The site on this bacterial response regulatory domain-containing protein poses a problem of mixed chemistry. Aromatic side chains lie among amides and charged groups, so a binder must cover nonpolar surface without burying polar atoms unpartnered. All structures and changes in binding described here are predicted, not measured.

Target sequence: MEIIKVMLVEDEEFWRQNITFELKQVPDIEVTIVAASKSEAFEKFCPSKVDVALVDLCLTKHQFDGLEIVKALTERNLERIIVLTSIREREIILKAFDYGTINYITKSSCKDIVASIREAYYNRVSIHSDVSNVLINELKRERKVKVLTPLEREVYDLREQGLNKKQIAQKLYKSIETIKSHLKIIKSKIN

Starting minibinder sequence: SEEEQLARFIEKFLELAEEKLEEIAEVGDLNSEEGRELMEEFAFFMYFKVKTSIYLIEAIARQ

Predicted complex (target, then binder):
């Protein structure tokens, strides 16, 4: 029986203790490293002791220290990083995946964490439904906008956010006529 | 002991659930995004309270 070695990064004592207790009930999982802060995670990380990392993104009031941990662990060649957090913002979800996480689970879906750990270990990841639409929608957007110049992408994205031509012109410091011209070009490029 | 730890988890999950009920009572529209998120958090804390209670019952039965 293979034992999956798990690193947990969580600053709140209750969650550290509760998650560790839950994982201890599972015979094929061992929590080998527990860290309460970014500095402790960096101090304790040992590649030979970790197969999968669970990282909470909010480790301090200054917010997203967990994103820096994901990035640093990826740079140290840990492939299997799962974010476990209460944060649901689209930009943060996308940044976590950009930095190297392979799955993202909200704490309200924590019942799925054992299955997610096993999927990551055996390379059979199912992107959790908490975030799958965010990733699908971003893929669709990237395919549409890859033929656009940087300015054209800014115009397109603001239009998709619901801004009208006047609002886009004001935000980008361009004339309304410039924005009209760009929207026409965008339409011809992505159809 | 394991039993004492489980009892503390149960108490904490109940405290968190009660805090969410107070927040829910202050929301003007329970069908709003905020209202639904608060209700999901409440349900989550109650789910784990129940699950932890089962662990406690099992731990007592092993004694």
């Amino acid at each position: 029986m293979e034992i999956i070695k798990v690193m947990l990064v969580e600053d709140e004592e209750f969650w550290r203790q509760n998650i560790t207790f839950e994982l201890k009930q599972v015979p094929d999982i061992e929590v080998t490293i527990v860290a309460a802060s970014k500095s402790e995670a960096f101090e304790k990380f040992c590649p030979s002791k970790v197969d999968v990392a669970l990282v909470d993104l909010c480790l301090t009031k200054h917010q997203f220290d967990g994103l820096e941990i994901v990035k640093a662990l990826t740079e140290r060649n840990l492939e299997r990083i799962i974010v476990l957090t209460s944060i649901r913002e689209r930009e943060i979800i996308l940044k976590a995946f950009d930095y190297g996480t392979i799955n993202y689970i909200t704490k309200s879906s924590c019942k799925d964490i054992v299955a997610s750990i096993r999927e990551a270990y055996y390379n059979r990841v199912s992107i959790h439904s908490d975030v799958s639409n965010v990733l699908i929608n971003e893929l669709k957007r990237e395919r549409k906008v890859k033929v656009l110049t940087p300015l054209e992408r800014e115009v397109y994205d603001l239009r998709e956010q619901g801004l009208n031509k006047k609002q886009i012109a004001q935000k980008l410091y361009k004339s309304i006529e410039t924005i009209k011209s760009h929207l026409k070009i965008i339409k011809s490029k992505i159809n | 002991s394991e039993e004492e730890q489980l009892a503390r988890f149960i108490e904490k999950f109940l405290e968190l659930a009660e805090e969410k009920l107070e927040e829910i009572a202050e929301v003007g529209d329970l069908n709003s995004e905020e209202g639904r998120e608060l209700m999901e958090e409440f349900a989550f804390f109650m789910y784990f309270k129940v699950k932890t209670s089962i662990y406690l019952i099992e731990a007592i039965a092993r004694q």

On the binder's first helix, Phe9, Lys12 and Phe13 gather around target Phe14, while Glu2 and Leu6 meet target Phe21. On its second helix, Phe44 and Phe45 lie against target Trp15, and Lys51 and Tyr55 engage target Glu22. Each candidate is made from the best design so far, initially this one, and compared with it. All substitutions are in the binder.

The first candidate is p.Ala7Gly/p.Ile54Gly/p.Tyr55Arg, and its predicted effect is strongly unfavorable for binding. Binder Tyr55 had rested against target Phe21, Glu22 and Gln25, hydrogen-bonding to Glu22; the variant cannot be placed reliably. Ala7 and Ile54 had no stable target contact, but a glycine in each helix may loosen the fold.

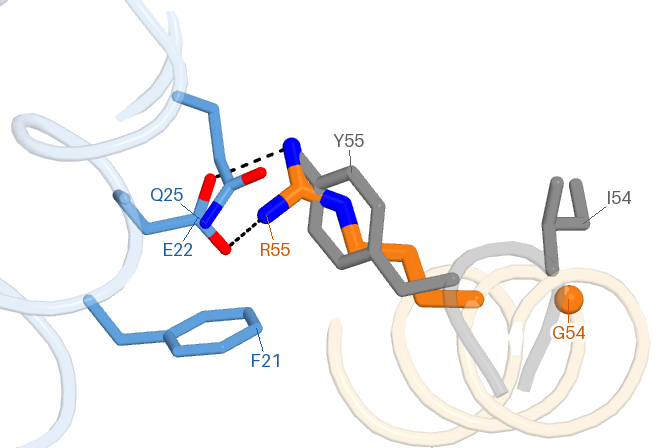
Substitutions p.Tyr55Arg and p.Ile54Gly with target Phe21, Glu22 and Gln25, showing old side chains in gray, new ones in orange and target residues in blue. Only one of the repeated predictions is pictured each time, with dashes for its possible hydrogen bonds; a bond that most other predictions lack is treated as absent in the text.

For p.Phe48Glu/p.Tyr55Lys, the computed verdict is severely detrimental, and the binding mode is uncertain. Binder Phe48 had grazed target Glu22 and Lys111. A glutamate there could be repelled by the former, while lysine at 55 gives up the tyrosine ring. Either may contribute.

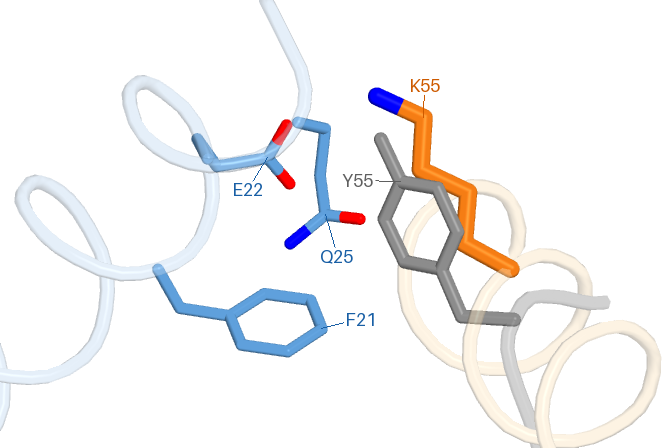
Substitution p.Tyr55Lys, overlaid on the earlier pose, with target Phe21, Glu22 and Gln25.

With p.Gln5Asp/p.Phe9Met, predicted engagement with the target likely fades sharply. No dependable complex emerges. Binder Gln5 only brushed target Phe21, whereas Phe9 spanned target Phe14, Gln17, Asn18 and Phe21. Methionine keeps the nonpolar character but may not replace a flat ring between two aromatic neighbors.

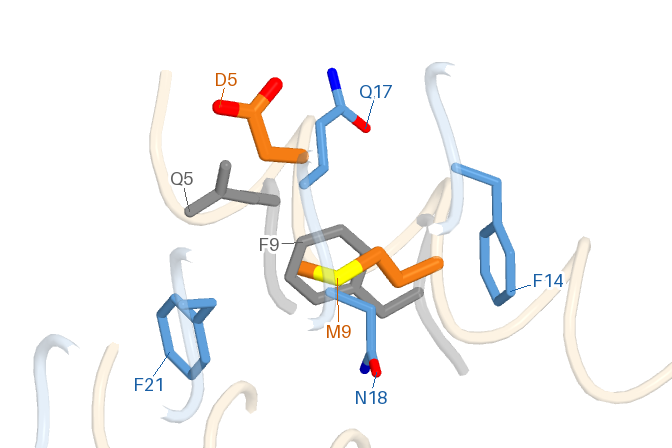
Substitutions p.Phe9Met and p.Gln5Asp with target Phe14, Gln17, Asn18 and Phe21.

Probably, p.Leu6Arg/p.Phe13Gln/p.Glu40Asp leaves the binder holding the target far less tightly in the model, with no trustworthy placement. Binder Leu6 had covered target Phe21, and Phe13 had met target Phe14, Trp15 and Asn18. Making both polar plausibly costs hydrophobic burial. Binder Glu40, now shortened, had only skimmed target Arg88.

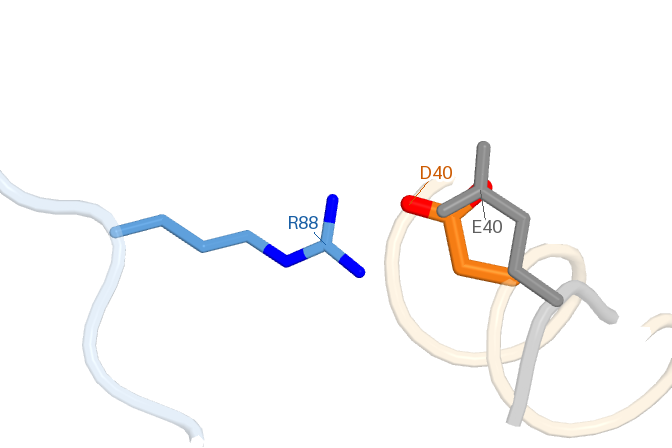
Substitution p.Glu40Asp, overlaid on the earlier pose, with target Arg88.

On trying p.Glu2Trp/p.Lys12Met/p.Leu16Asp, modelled binding drops steeply and the pose is unresolved. Binder Glu2 had contacted target Phe21, while Lys12 and, marginally, Leu16 had contacted target Phe14. An aspartate beside that ring could be costly to desolvate, though its effect is not isolated.

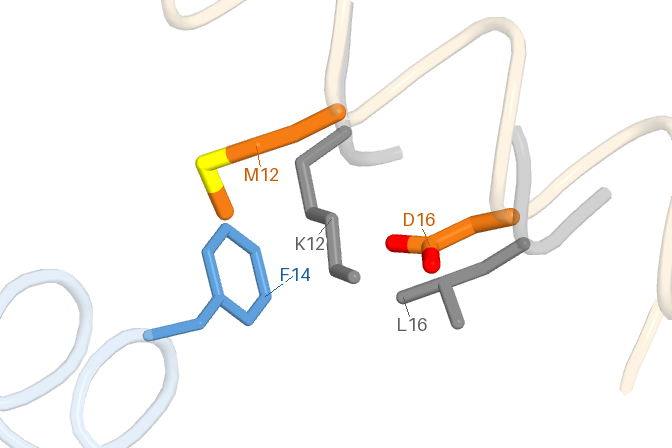
Substitutions p.Lys12Met and p.Leu16Asp, overlaid on the earlier pose, with target Phe14.

Benchmarked against the best design so far, still the starting one, p.Phe48Met/p.Tyr55Arg ranks higher for predicted binding and is carried forward. Binder Arg55 keeps the contact with target Phe21 and replaces the hydrogen bond to Glu22 with a salt bridge. Its flat, charged guanidinium plausibly suits a ring next to an acid. Met48 lightly contacts target Asn18 and Glu22, and binder Phe44 loses target Trp15. The arginine was also in the first candidate, which points to the glycines as the likelier problem there.

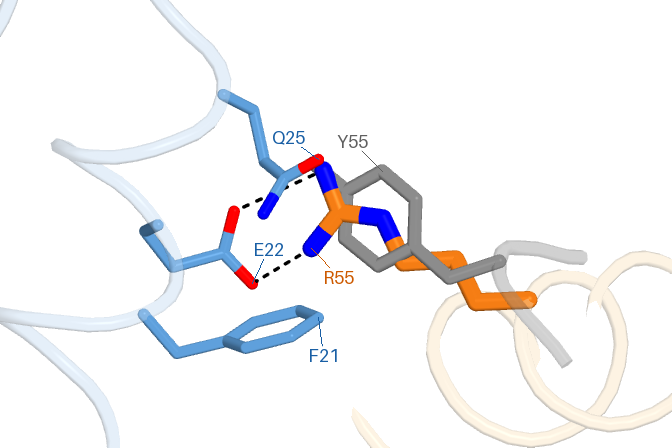
Substitution p.Tyr55Arg with target Phe21, Glu22 and Gln25.

The next candidate, p.Phe9Asn/p.Phe45Ile, has a strongly unfavorable predicted effect and no reliable binding mode. Binder Phe9 had bridged target Phe14 and Phe21, and Phe45 had lain against target Trp15. A small amide and a branched aliphatic group probably cover these rings poorly.

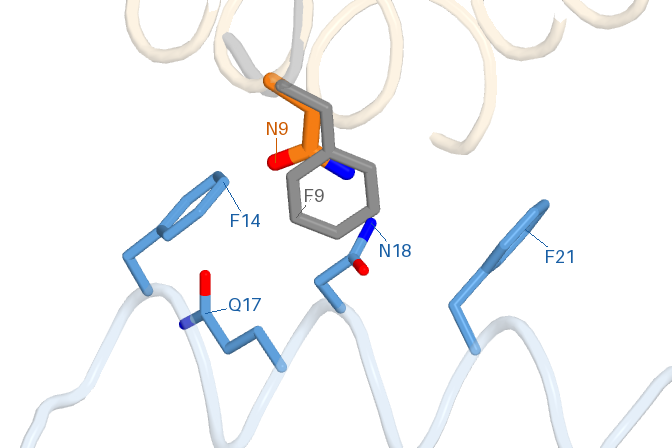
Substitution p.Phe9Asn, overlaid on the earlier pose, with target Phe14, Gln17, Asn18 and Phe21.

The computed verdict on p.Phe9Gln/p.Arg55Leu is highly detrimental, with the binder's position undetermined. Both original residues had contacted target Phe21. Glutamine removes the ring at binder position 9, and leucine at 55 cannot form the salt bridge to target Glu22.

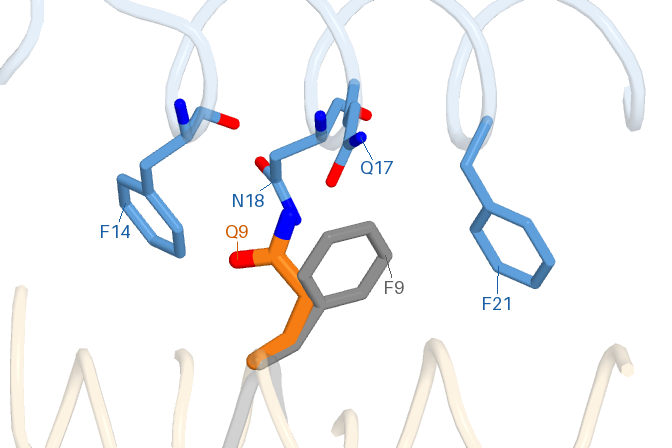
Substitution p.Phe9Gln, overlaid on the earlier pose, with target Phe14, Gln17, Asn18 and Phe21.

Engagement of the p.Phe13Tyr/p.Glu37Lys variant is expected to weaken greatly, and its complex is ill-defined. Tyrosine adds a hydroxyl where binder Phe13 had fitted against target Phe14, Trp15 and Asn18. Binder Glu37 had adjoined target Arg88, so lysine brings like charges together. Crowding, repulsion or both could be responsible.

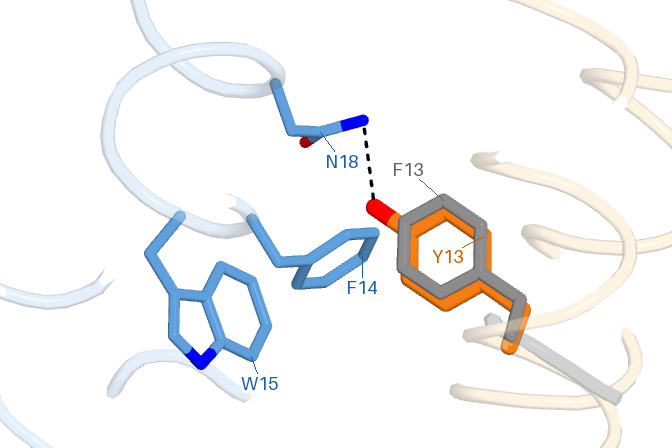
Substitution p.Phe13Tyr with target Phe14, Trp15 and Asn18.

The model suggests that p.Phe9Tyr/p.Lys12Glu/p.Arg55Ala leaves the binder gripping much less tightly, without a credible pose. Binder position 9 stays aromatic but gains a hydroxyl, position 12 reverses its charge beside target Phe14, and alanine at 55 is too short to replace the contacts with target Phe21 and Glu22. Tyrosine at 9 therefore cannot be judged alone.

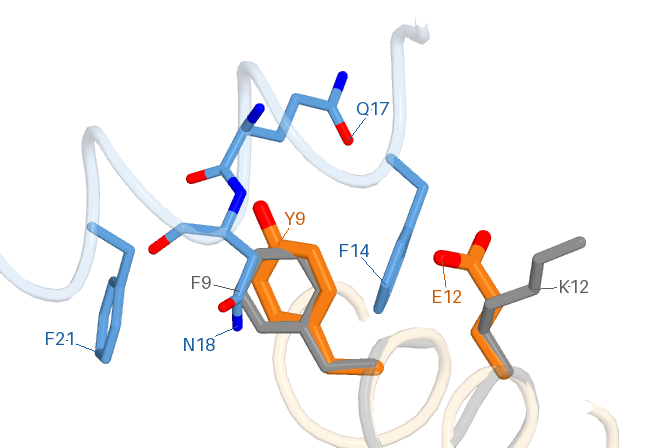
Substitutions p.Phe9Tyr and p.Lys12Glu, overlaid on the earlier pose, with target Phe14, Gln17, Asn18 and Phe21.

With p.Glu3Val/p.Phe45Tyr/p.Thr52Asn, binding rises according to the model, and this becomes the best design so far. Binder Tyr45 preserves the aromatic contact with target Trp15. Asn52 reaches faintly toward target Asn18, Phe21 and Glu22, where threonine had no lasting contact, and binder Met48 settles against target Glu22. Position 3 stays off the interface. A closer fit of the second helix may explain the gain, but no single substitution can be credited.

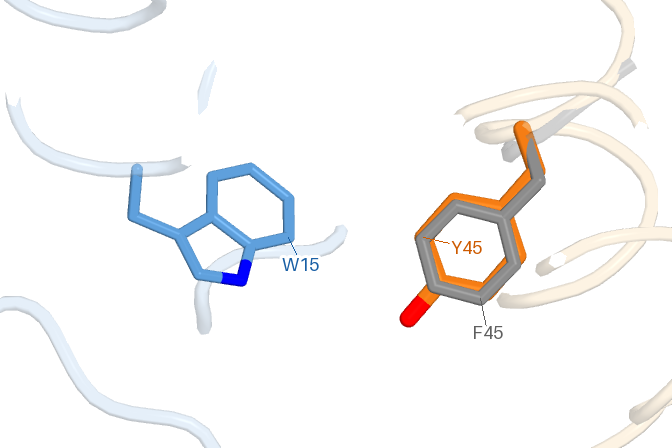
Substitution p.Phe45Tyr with target Trp15.

Compared with that design, p.Ala25Glu/p.Ala43Ser/p.Arg55Lys ranks far lower for predicted binding. Binder Lys55 retains the salt bridge to target Glu22 but loses target Phe21, and binder Met48 no longer sits firmly against target Glu22. This suggests that charge alone is insufficient at 55. Binder positions 25 and 43 make no consistent target contact before or after, although effects on the fold remain possible.

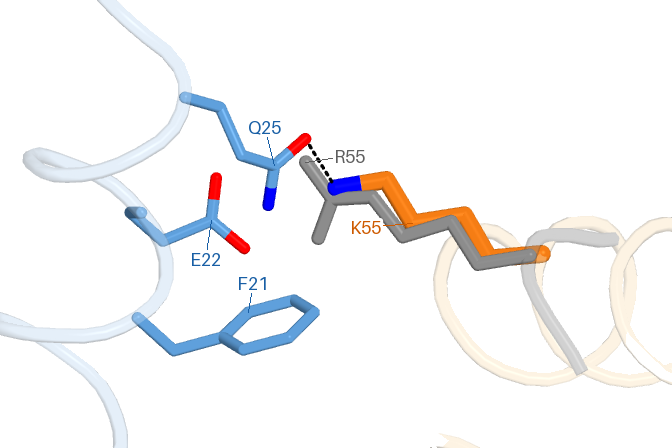
Substitution p.Arg55Lys with target Phe21, Glu22 and Gln25.

For p.Gln5Asn/p.Phe9Asn, the predicted effect is heavily unfavorable, and the binder cannot be positioned with confidence. Binder Gln5 had only fleeting contact with target Gln17 and Phe21, so removing the Phe9 ring from between target Phe14 and Phe21 is the more probable cause.

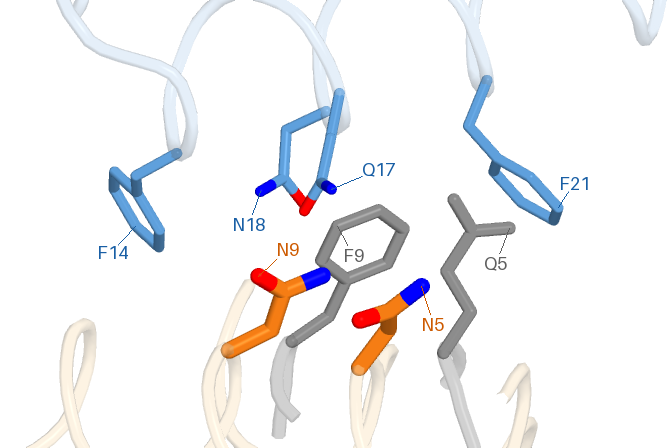
Substitutions p.Phe9Asn and p.Gln5Asn with target Phe14, Gln17, Asn18 and Phe21.

The computed verdict on p.Gln5Leu/p.Met39Ile/p.Ala43Ser is inconsequential, and the candidate is not retained. Binder Leu5 makes firmer contact with target Gln17 than glutamine did, without evident benefit, while positions 39 and 43 remain away from the target. Ser43 is tolerated here, which strengthens the suspicion on Lys55 in the earlier candidate containing both.

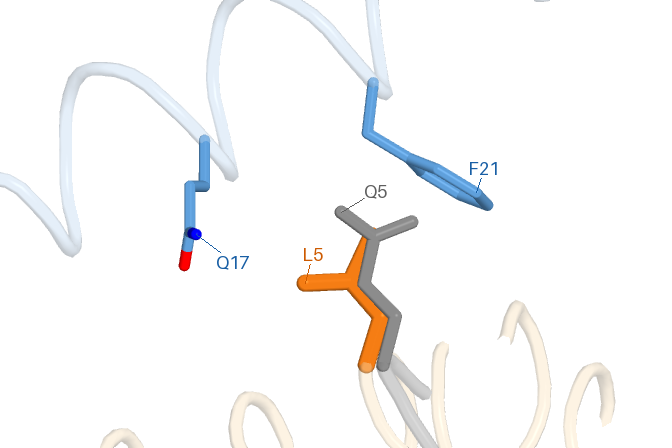
Substitution p.Gln5Leu with target Gln17 and Phe21.

With p.Leu16Met/p.Phe44Gly/p.Ala61Lys, predicted engagement likely intensifies, and the substitutions are kept. Binder Met16 lies against target Phe14 and Trp15, which leucine had only grazed. Gly44 gives up the phenylalanine's contacts with target Lys107 and Cys110 and just brushes Ser108. Meanwhile binder Phe13 gains target Cys110, and binder Glu41 gains target Arg88 and Ser108. Removing the bulky ring may let these neighbors approach, although the longer methionine could matter as much. Position 61 stays clear of the target.

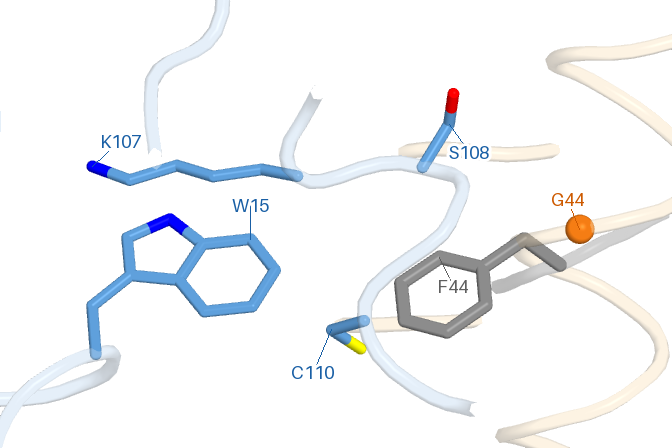
Substitution p.Phe44Gly with target Trp15, Lys107, Ser108 and Cys110.

This candidate is the best overall, with a confidently modelled interface and far better predicted binding than the start. It carries p.Glu3Val/p.Leu16Met/p.Phe44Gly/p.Phe45Tyr/p.Phe48Met/p.Thr52Asn/p.Tyr55Arg/p.Ala61Lys.

Final sequence: SEVEQLARFIEKFLEMAEEKLEEIAEVGDLNSEEGRELMEEFAGYMYMKVKNSIRLIEAIKRQ

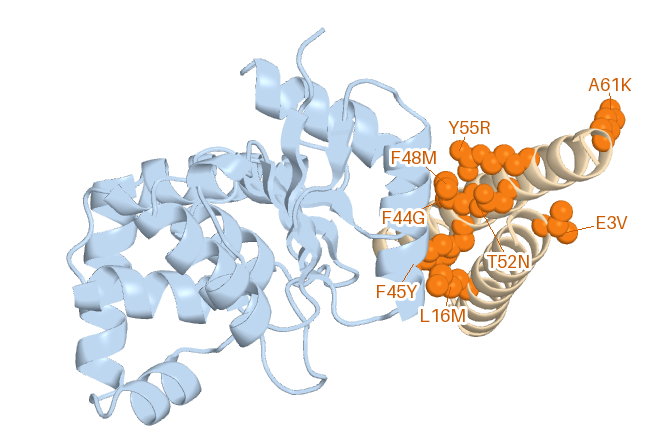
The final complex, with the target in pale blue, the binder in pale orange and side chains that differ from the start as orange spheres.

The predictions favor a nonpolar first helix over the target's aromatic patch. Binder Phe9 and Phe13 form its center, flanked by Leu6 on target Phe21, Lys12 on target Phe14, and Met16 on target Phe14 and Trp15. On the second helix, they favor an aromatic residue at 45 against target Trp15 and a flexible methionine at 48 near target Glu22, Cys110 and Lys111, with binder Tyr47 also meeting Lys111. Bulk at 44 appears dispensable. Complementary charges complete the interface: binder Glu41 pairs with target Arg88, and binder Lys51 and Arg55 with target Glu22, the arginine also covering target Phe21.

The predictions disfavor replacing Phe9 or Phe13, even with tyrosine, and placing lysine, leucine or alanine at 55. They also caution against charges on the nonpolar face, like charges near target Glu22 or Arg88, and glycine at binder positions 7 and 54. Because every candidate combines substitutions, each of these preferences remains an inference.